A tryptophan sits at one end of a mostly helical binding site on this target, an HTH hxlR-type domain-containing protein from Pseudomonadota. The binder is a helical miniprotein of 81 residues.

Target sequence: MEVVEQFHAAMRMLTGKWKADILWRLGHGTLRFGELRRAIPGITQHMLTTQLRDLEAHGLVRRTIYPEVPPRVEYELTPSARDLGPVFNEIRIWSDKHAIALSPPI

Starting binder: SAREAEIEAIKDLIAILERAIPALEKSLERIKRGVEERASSGAADPRRDGEDIRLAASFTQLVKDFKEAKKLLEARLAELQ

The predicted pose of the binder on its target:
Amino acid sequence: MEVVEQFHAAMRMLTGKWKADILWRLGHGTLRFGELRRAIPGITQHMLTTQLRDLEAHGLVRRTIYPEVPPRVEYELTPSARDLGPVFNEIRIWSDKHAIALSPPI
Amino acid sequence: SAREAEIEAIKDLIAILERAIPALEKSLERIKRGVEERASSGAADPRRDGEDIRLAASFTQLVKDFKEAKKLLEARLAELQ
């Protein structure tokens, strides 16, 4: 159990509830904030902002601000995120499959 | 059984890490190469290069964490088998 917990702590940036869906949506092209929010049912503005900030800090998403009036802000996958996409999906599936097996009984 | 389920979970995760480590190393090399290419072509960008250096440090640490996790999982698997 300790090893699994250490792995999850190290992977928290990649295994959040919304991160896989955000990355999957951006895999299909560059999106603006509102477009991305509308594409992910149930995500709030605060949740999306927090997740995008985290993904940007870890080099998986690039935010670009175009100096228009009003400014246009776009999000896209970095090449690193495209390389890691299949790994992220496998980890999510693993976590879902084994959640009960790795949890102590109540 | 709980032991059998733990063995399966560990084996699956080791297989994922065996694919993930080379993917992370590829991304790290791409980041490093980008900084080098901009420098050699006279296109250095201090802000972007600084961000890439920080990202490379993060990815280097993530590779180390994945390799350590794999070693621990292999040791645990040996105990259970």

All structures and binding effects here are computed rather than measured, and may be mistaken. Each candidate makes substitutions in the binder and is compared with the parent, the best design up to that point.

## Leu72 to Phe

Claim: the Leu72 to Phe candidate and the parent are predicted to bind about equally. True or false?

Result: True, about equally. Either side chain rests against target Val3, so the ring finds no new partner, while binder Phe66 loses touch with target Phe7. The parent stays.

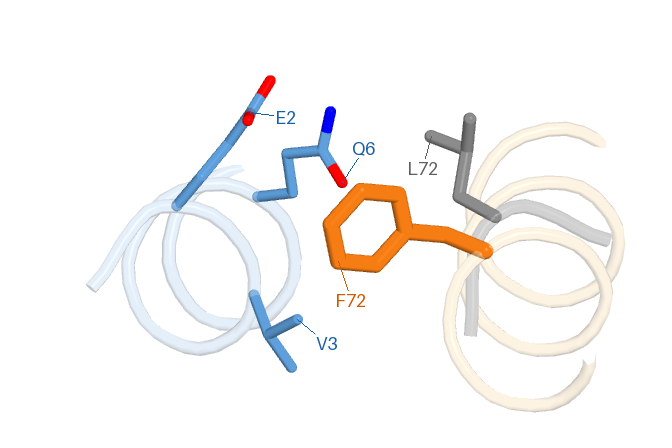
Leu72 to Phe, with the old side chain in gray, the new one in orange and target Glu2, Val3 and Gln6 in blue. Only one of the repeated predictions is pictured each time, with dashes for its possible hydrogen bonds; the description keeps to bonds found in a majority of the models.

## Ser27 to Leu

Ser27 to Leu: good idea or bad idea for binding?

Result: Good idea, predicted affinity rises. On the binder's first helix, serine hydrogen-bonds to target Asp83, whereas leucine lies against both Asp83 and Leu84. A medium-sized nonpolar side chain may cover this surface better, though contacts also shift elsewhere. Leu27 is carried forward.

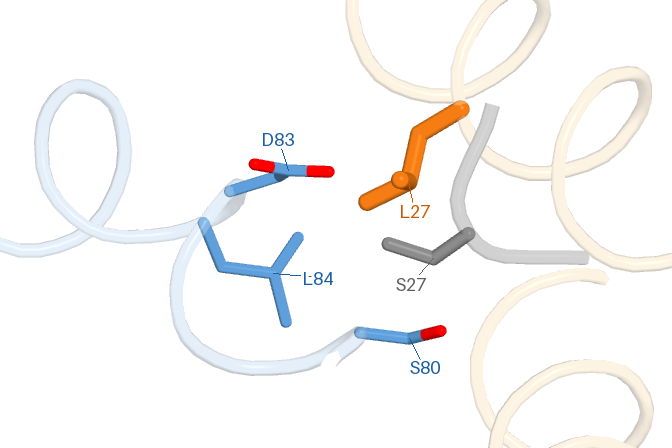
Ser27 to Leu beside target Ser80, Asp83 and Leu84.

## Ala23 to Tyr

Does the Ala23 to Tyr candidate outperform the parent at binding?

Result: Yes, it is predicted to outperform. Alanine makes no lasting contact, but tyrosine reaches target Val87 and hydrogen-bonds to the backbone of target Asp83. The gain plausibly comes from pairing a broad ring with a polar tip. Tyr23 is kept.

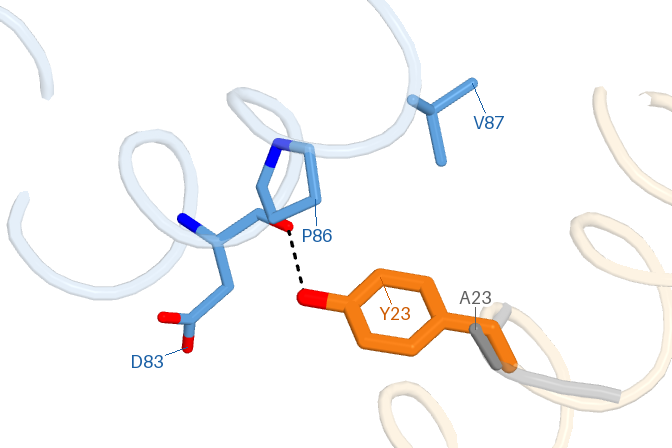
Ala23 to Tyr with target Asp83, Pro86 and Val87.

## Ile16 to Val and Phe59 to Val

Is the binder worse than the parent after Ile16 to Val and Phe59 to Val?

Result: No, it is predicted to bind better. Ile16 leans on target Glu90 and Trp94, and Phe59, on the second helix, meets target Leu84; the valines only graze these residues. Meanwhile, binder Leu27 regains a contact with target Leu84 that it lacks in the parent, and binder Arg76 forms a salt bridge with target Glu2. The helices may settle differently, but neither substitution can be credited alone. Both are carried forward.

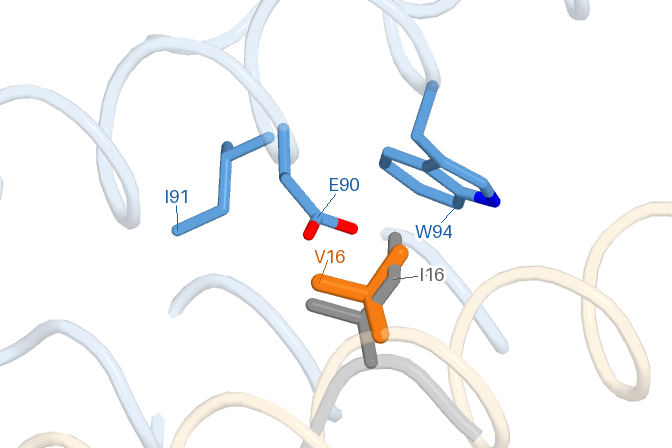
Ile16 to Val near target Glu90, Ile91 and Trp94.

## Leu55 to Phe

Does Leu55 to Phe reduce how well the binder holds onto the target?

Result: No, the modelled hold is essentially unaffected. Leucine already nestles among target Gly59, Leu60, Ser80 and Ala81. Phenylalanine adds target Leu84, but binder Leu27 loses that same partner, suggesting an even trade. Leu55 stays.

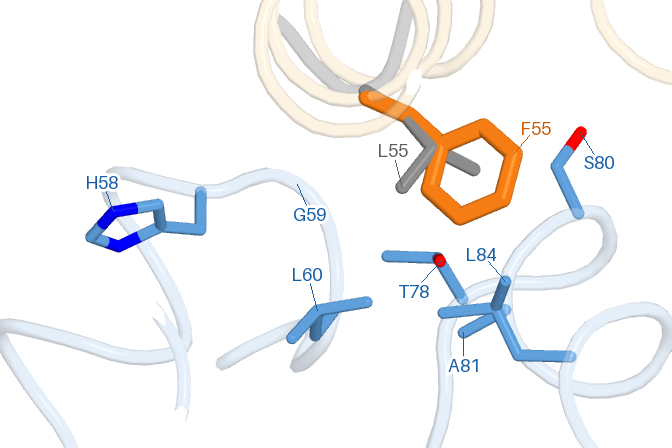
Leu55 to Phe among target Gly59, Leu60, Ser80, Ala81 and Leu84.

## Leu62 to Val

Claim: Leu62 to Val leaves predicted binding about equal to the parent's. True or false?

Result: True. The shorter side chain still reaches target Met13, so leucine's extra length appears dispensable. The parent is retained.

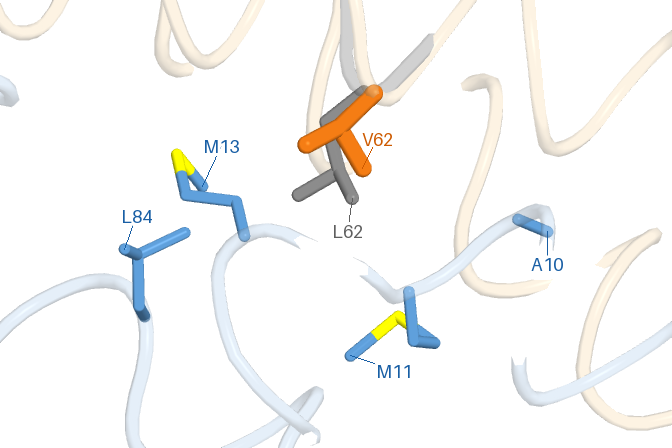
Leu62 to Val with target Ala10, Met11, Met13 and Leu84.

## Leu13 to Met

Is Leu13 to Met a good or a bad idea for binding?

Result: Neither, really. Computed binding holds steady. Flexible methionine keeps leucine's contact with target Trp94 and also reaches Phe7, while binder Arg48 parts from target Pro79. With no net benefit, Leu13 stays.

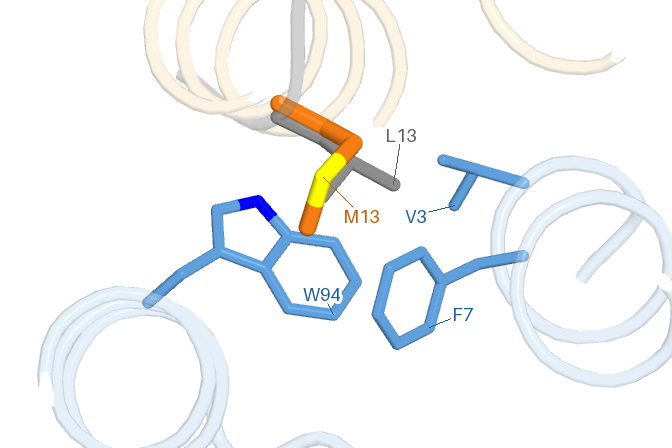
Leu13 to Met beside target Val3, Phe7 and Trp94.

## Leu24 to Trp and Leu27 to Tyr

Does a candidate with Leu24 to Trp and Leu27 to Tyr outperform the parent?

Result: No, it is predicted to underperform by a wide margin. In the parent, Leu24 touches target Val87 and Leu27 covers target Asp83 and Leu84. The candidate cannot be placed reliably on the target, so its contacts are unknown. The bulky rings may crowd this stretch of helix, and either or both could be responsible. The leucines stay.

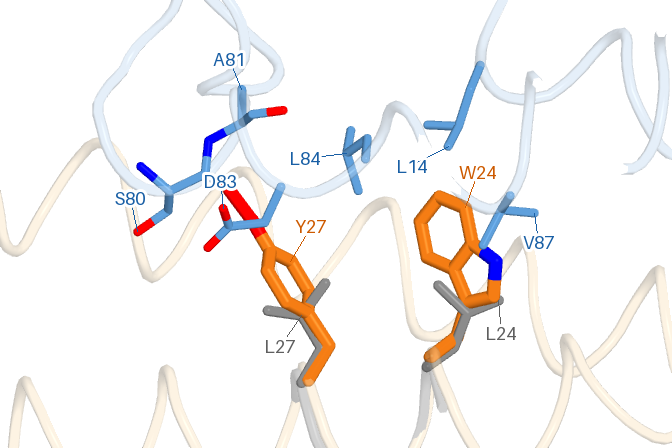
Leu24 to Trp and Leu27 to Tyr with target Ser80, Asp83, Leu84 and Val87.

## Ser58 to Phe

Does Ser58 to Phe make this a worse binder than the parent?

Result: No, it is expected to bind about the same. Serine touches target Met13 and His58 and hydrogen-bonds to the latter's backbone. Phenylalanine gives up that bond and adds target Leu14, Leu60 and Leu84. Contacts also come and go along the second helix, and the changes may cancel. Ser58 remains.

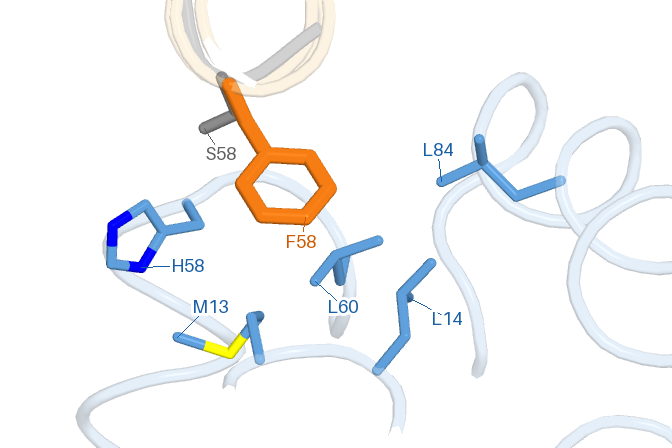
Ser58 to Phe among target Met13, Leu14, His58, Leu60 and Leu84.

## Arg47 to Gln and Asp52 to Gln

Do Arg47 to Gln and Asp52 to Gln loosen the binder's hold?

Result: Yes, the predicted hold is reduced. Although Arg47 lies near the likewise positive target Arg62, it hydrogen-bonds to target Thr64 and the backbone of Arg63. Glutamine removes the like-charge pairing but loses those bonds. Binder position 52 bonds to target Ser80 either way, though some nearby packing disappears. The lost bonds are a plausible cause, but neither substitution is tested alone. Neither is kept.

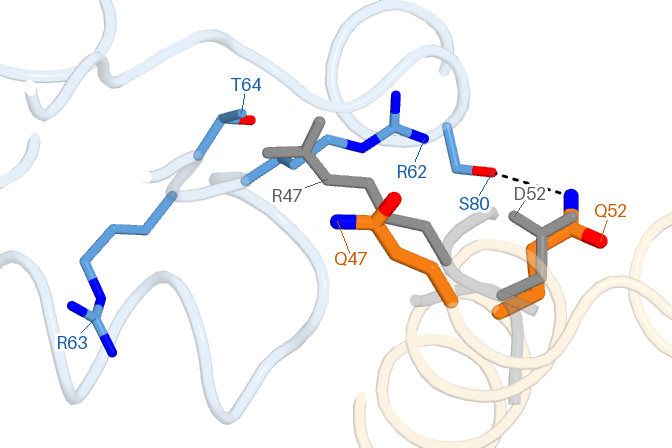
Arg47 to Gln and Asp52 to Gln with target Arg62, Arg63, Thr64 and Ser80.

## Leu62 to Ala

Claim: the Leu62 to Ala candidate roughly matches the parent in predicted binding. True or false?

Result: True, they are about equal. Alanine touches target Leu14 in place of Met13, and binder Leu55 gains a backbone hydrogen bond with target His58. A small adjustment may compensate for the lost bulk. The parent stays.

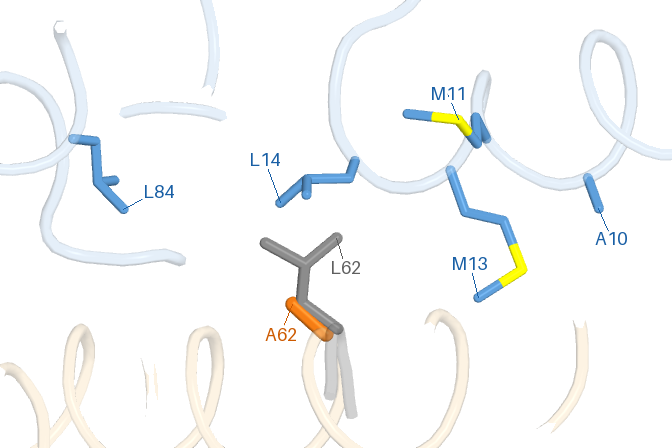
Leu62 to Ala near target Met11, Met13 and Leu14.

## Phe66 to Val

How about Phe66 to Val: good or bad for binding?

Result: Neither; predicted affinity is steady. The ring spans target Ala10, Met11 and Val87, while valine reaches only Met11. The contacts do not explain why this costs so little. Phe66 is retained.

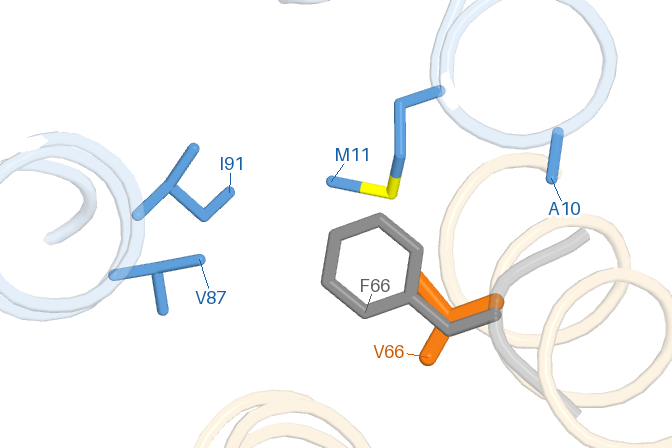
Phe66 to Val with target Ala10, Met11, Val87 and Ile91.

## Ala9 to Leu and Leu27 to Ile

With Ala9 to Leu and Leu27 to Ile, does the candidate outperform the parent?

Result: No, they are predicted to perform alike. Leu9 keeps alanine's backbone hydrogen bond to target Trp94 and its contact with His98, and adds packing against Trp94 and Ile100. Binder Ile27 retains target Asp83 but loses Leu84. The effects could offset each other or both be small. Neither substitution is kept.

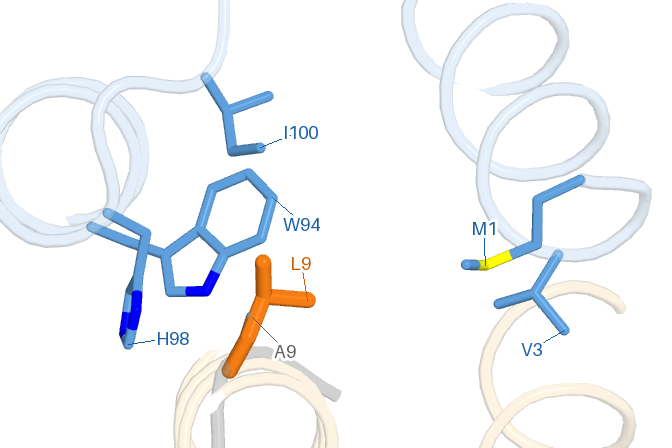
Ala9 to Leu beside target Trp94, His98 and Ile100.

## Gln61 to Asp

Is binding worse after Gln61 to Asp?

Result: No, it is modelled as about the same. Glutamine only brushes target Arg12. Aspartate has the complementary charge but makes no stable contact, perhaps because it is too short. Gln61 stays.

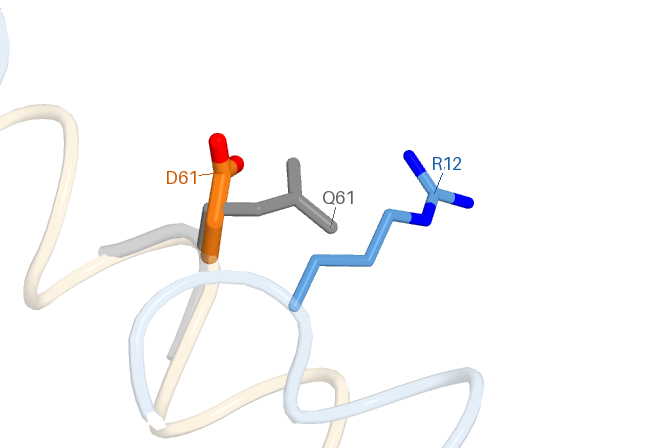
Gln61 to Asp near target Arg12.

## Leu72 to His

Might Leu72 to His weaken the binder's grip?

Result: No, the predicted grip is much the same. Histidine lies against target Gln6, as leucine does in this parent. Together with the phenylalanine result, this suggests a tolerant position. Leu72 remains.

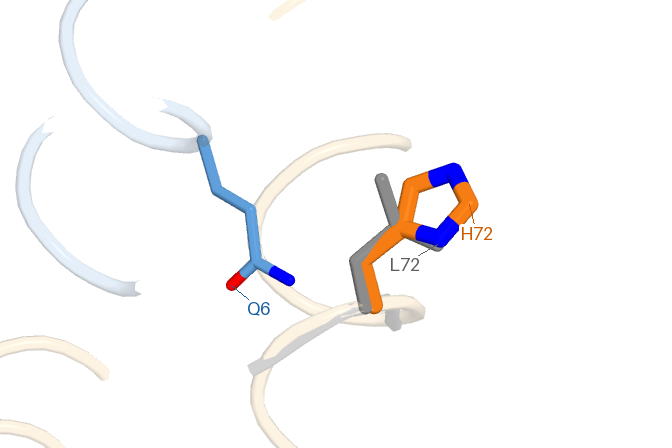
Leu72 to His beside target Gln6.

## Val16 to Phe

Claim: the Val16 to Phe candidate and the parent are expected to bind about equally. True or false?

Result: True, about equally. Where valine skims the surface, phenylalanine presses against target Phe7, Val87, Glu90 and Ile91. Losses elsewhere, including binder Ala20's contact with target Val87, may offset this. Val16 stays, although small size does not seem essential here.

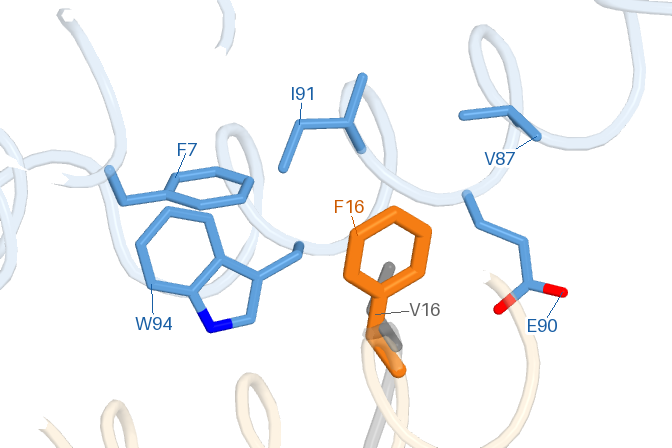
Val16 to Phe among target Phe7, Val87, Glu90, Ile91 and Trp94.

## What this target wants

The best design overall combines Ser27 to Leu, Ala23 to Tyr, Ile16 to Val and Phe59 to Val, and is predicted to bind far better than the start.

Final binder: SAREAEIEAIKDLIAVLERAIPYLEKLLERIKRGVEERASSGAADPRRDGEDIRLAASVTQLVKDFKEAKKLLEARLAELQ

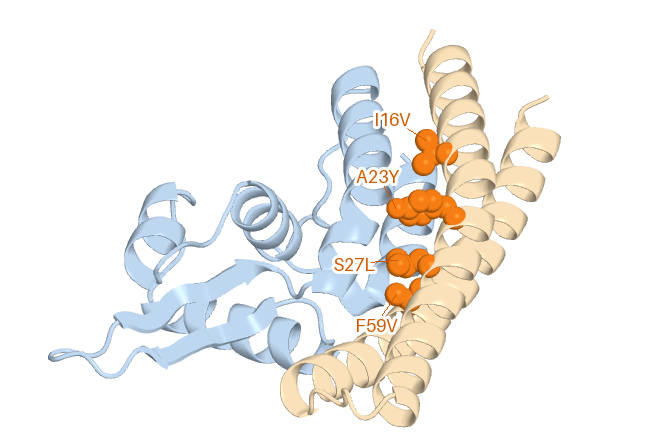
The final complex, with the target in pale blue, the binder in pale orange and side chains that differ from the start as orange spheres.

The predictions favor a first helix that covers target Asp83, Leu84 and Val87, with a medium-sized nonpolar side chain at binder position 27, leucine at 24, and a tyrosine at 23 that can both pack and hydrogen-bond. Further along, nonpolar binder residue 13 meets target Trp94. Binder Asp12 and Arg19 form salt bridges with target Lys97 and Glu90, though their contribution is untested.

On the second helix, the predictions favor keeping Arg47 and Asp52, which hydrogen-bond to the target's strand and Ser80 respectively, with leucine or phenylalanine at 55 against target Gly59 and Leu60. Valines at binder positions 16 and 59 are favored as a pair over the starting residues, while positions 58, 61, 62, 66 and 72 tolerate the alternatives tried.

The changes to avoid are large aromatics at 24 and 27 together, and glutamines at 47 and 52 together. Extra contact alone is a poor guide, since phenylalanine at 16, 55 or 58 touches more of the target without improving predicted binding.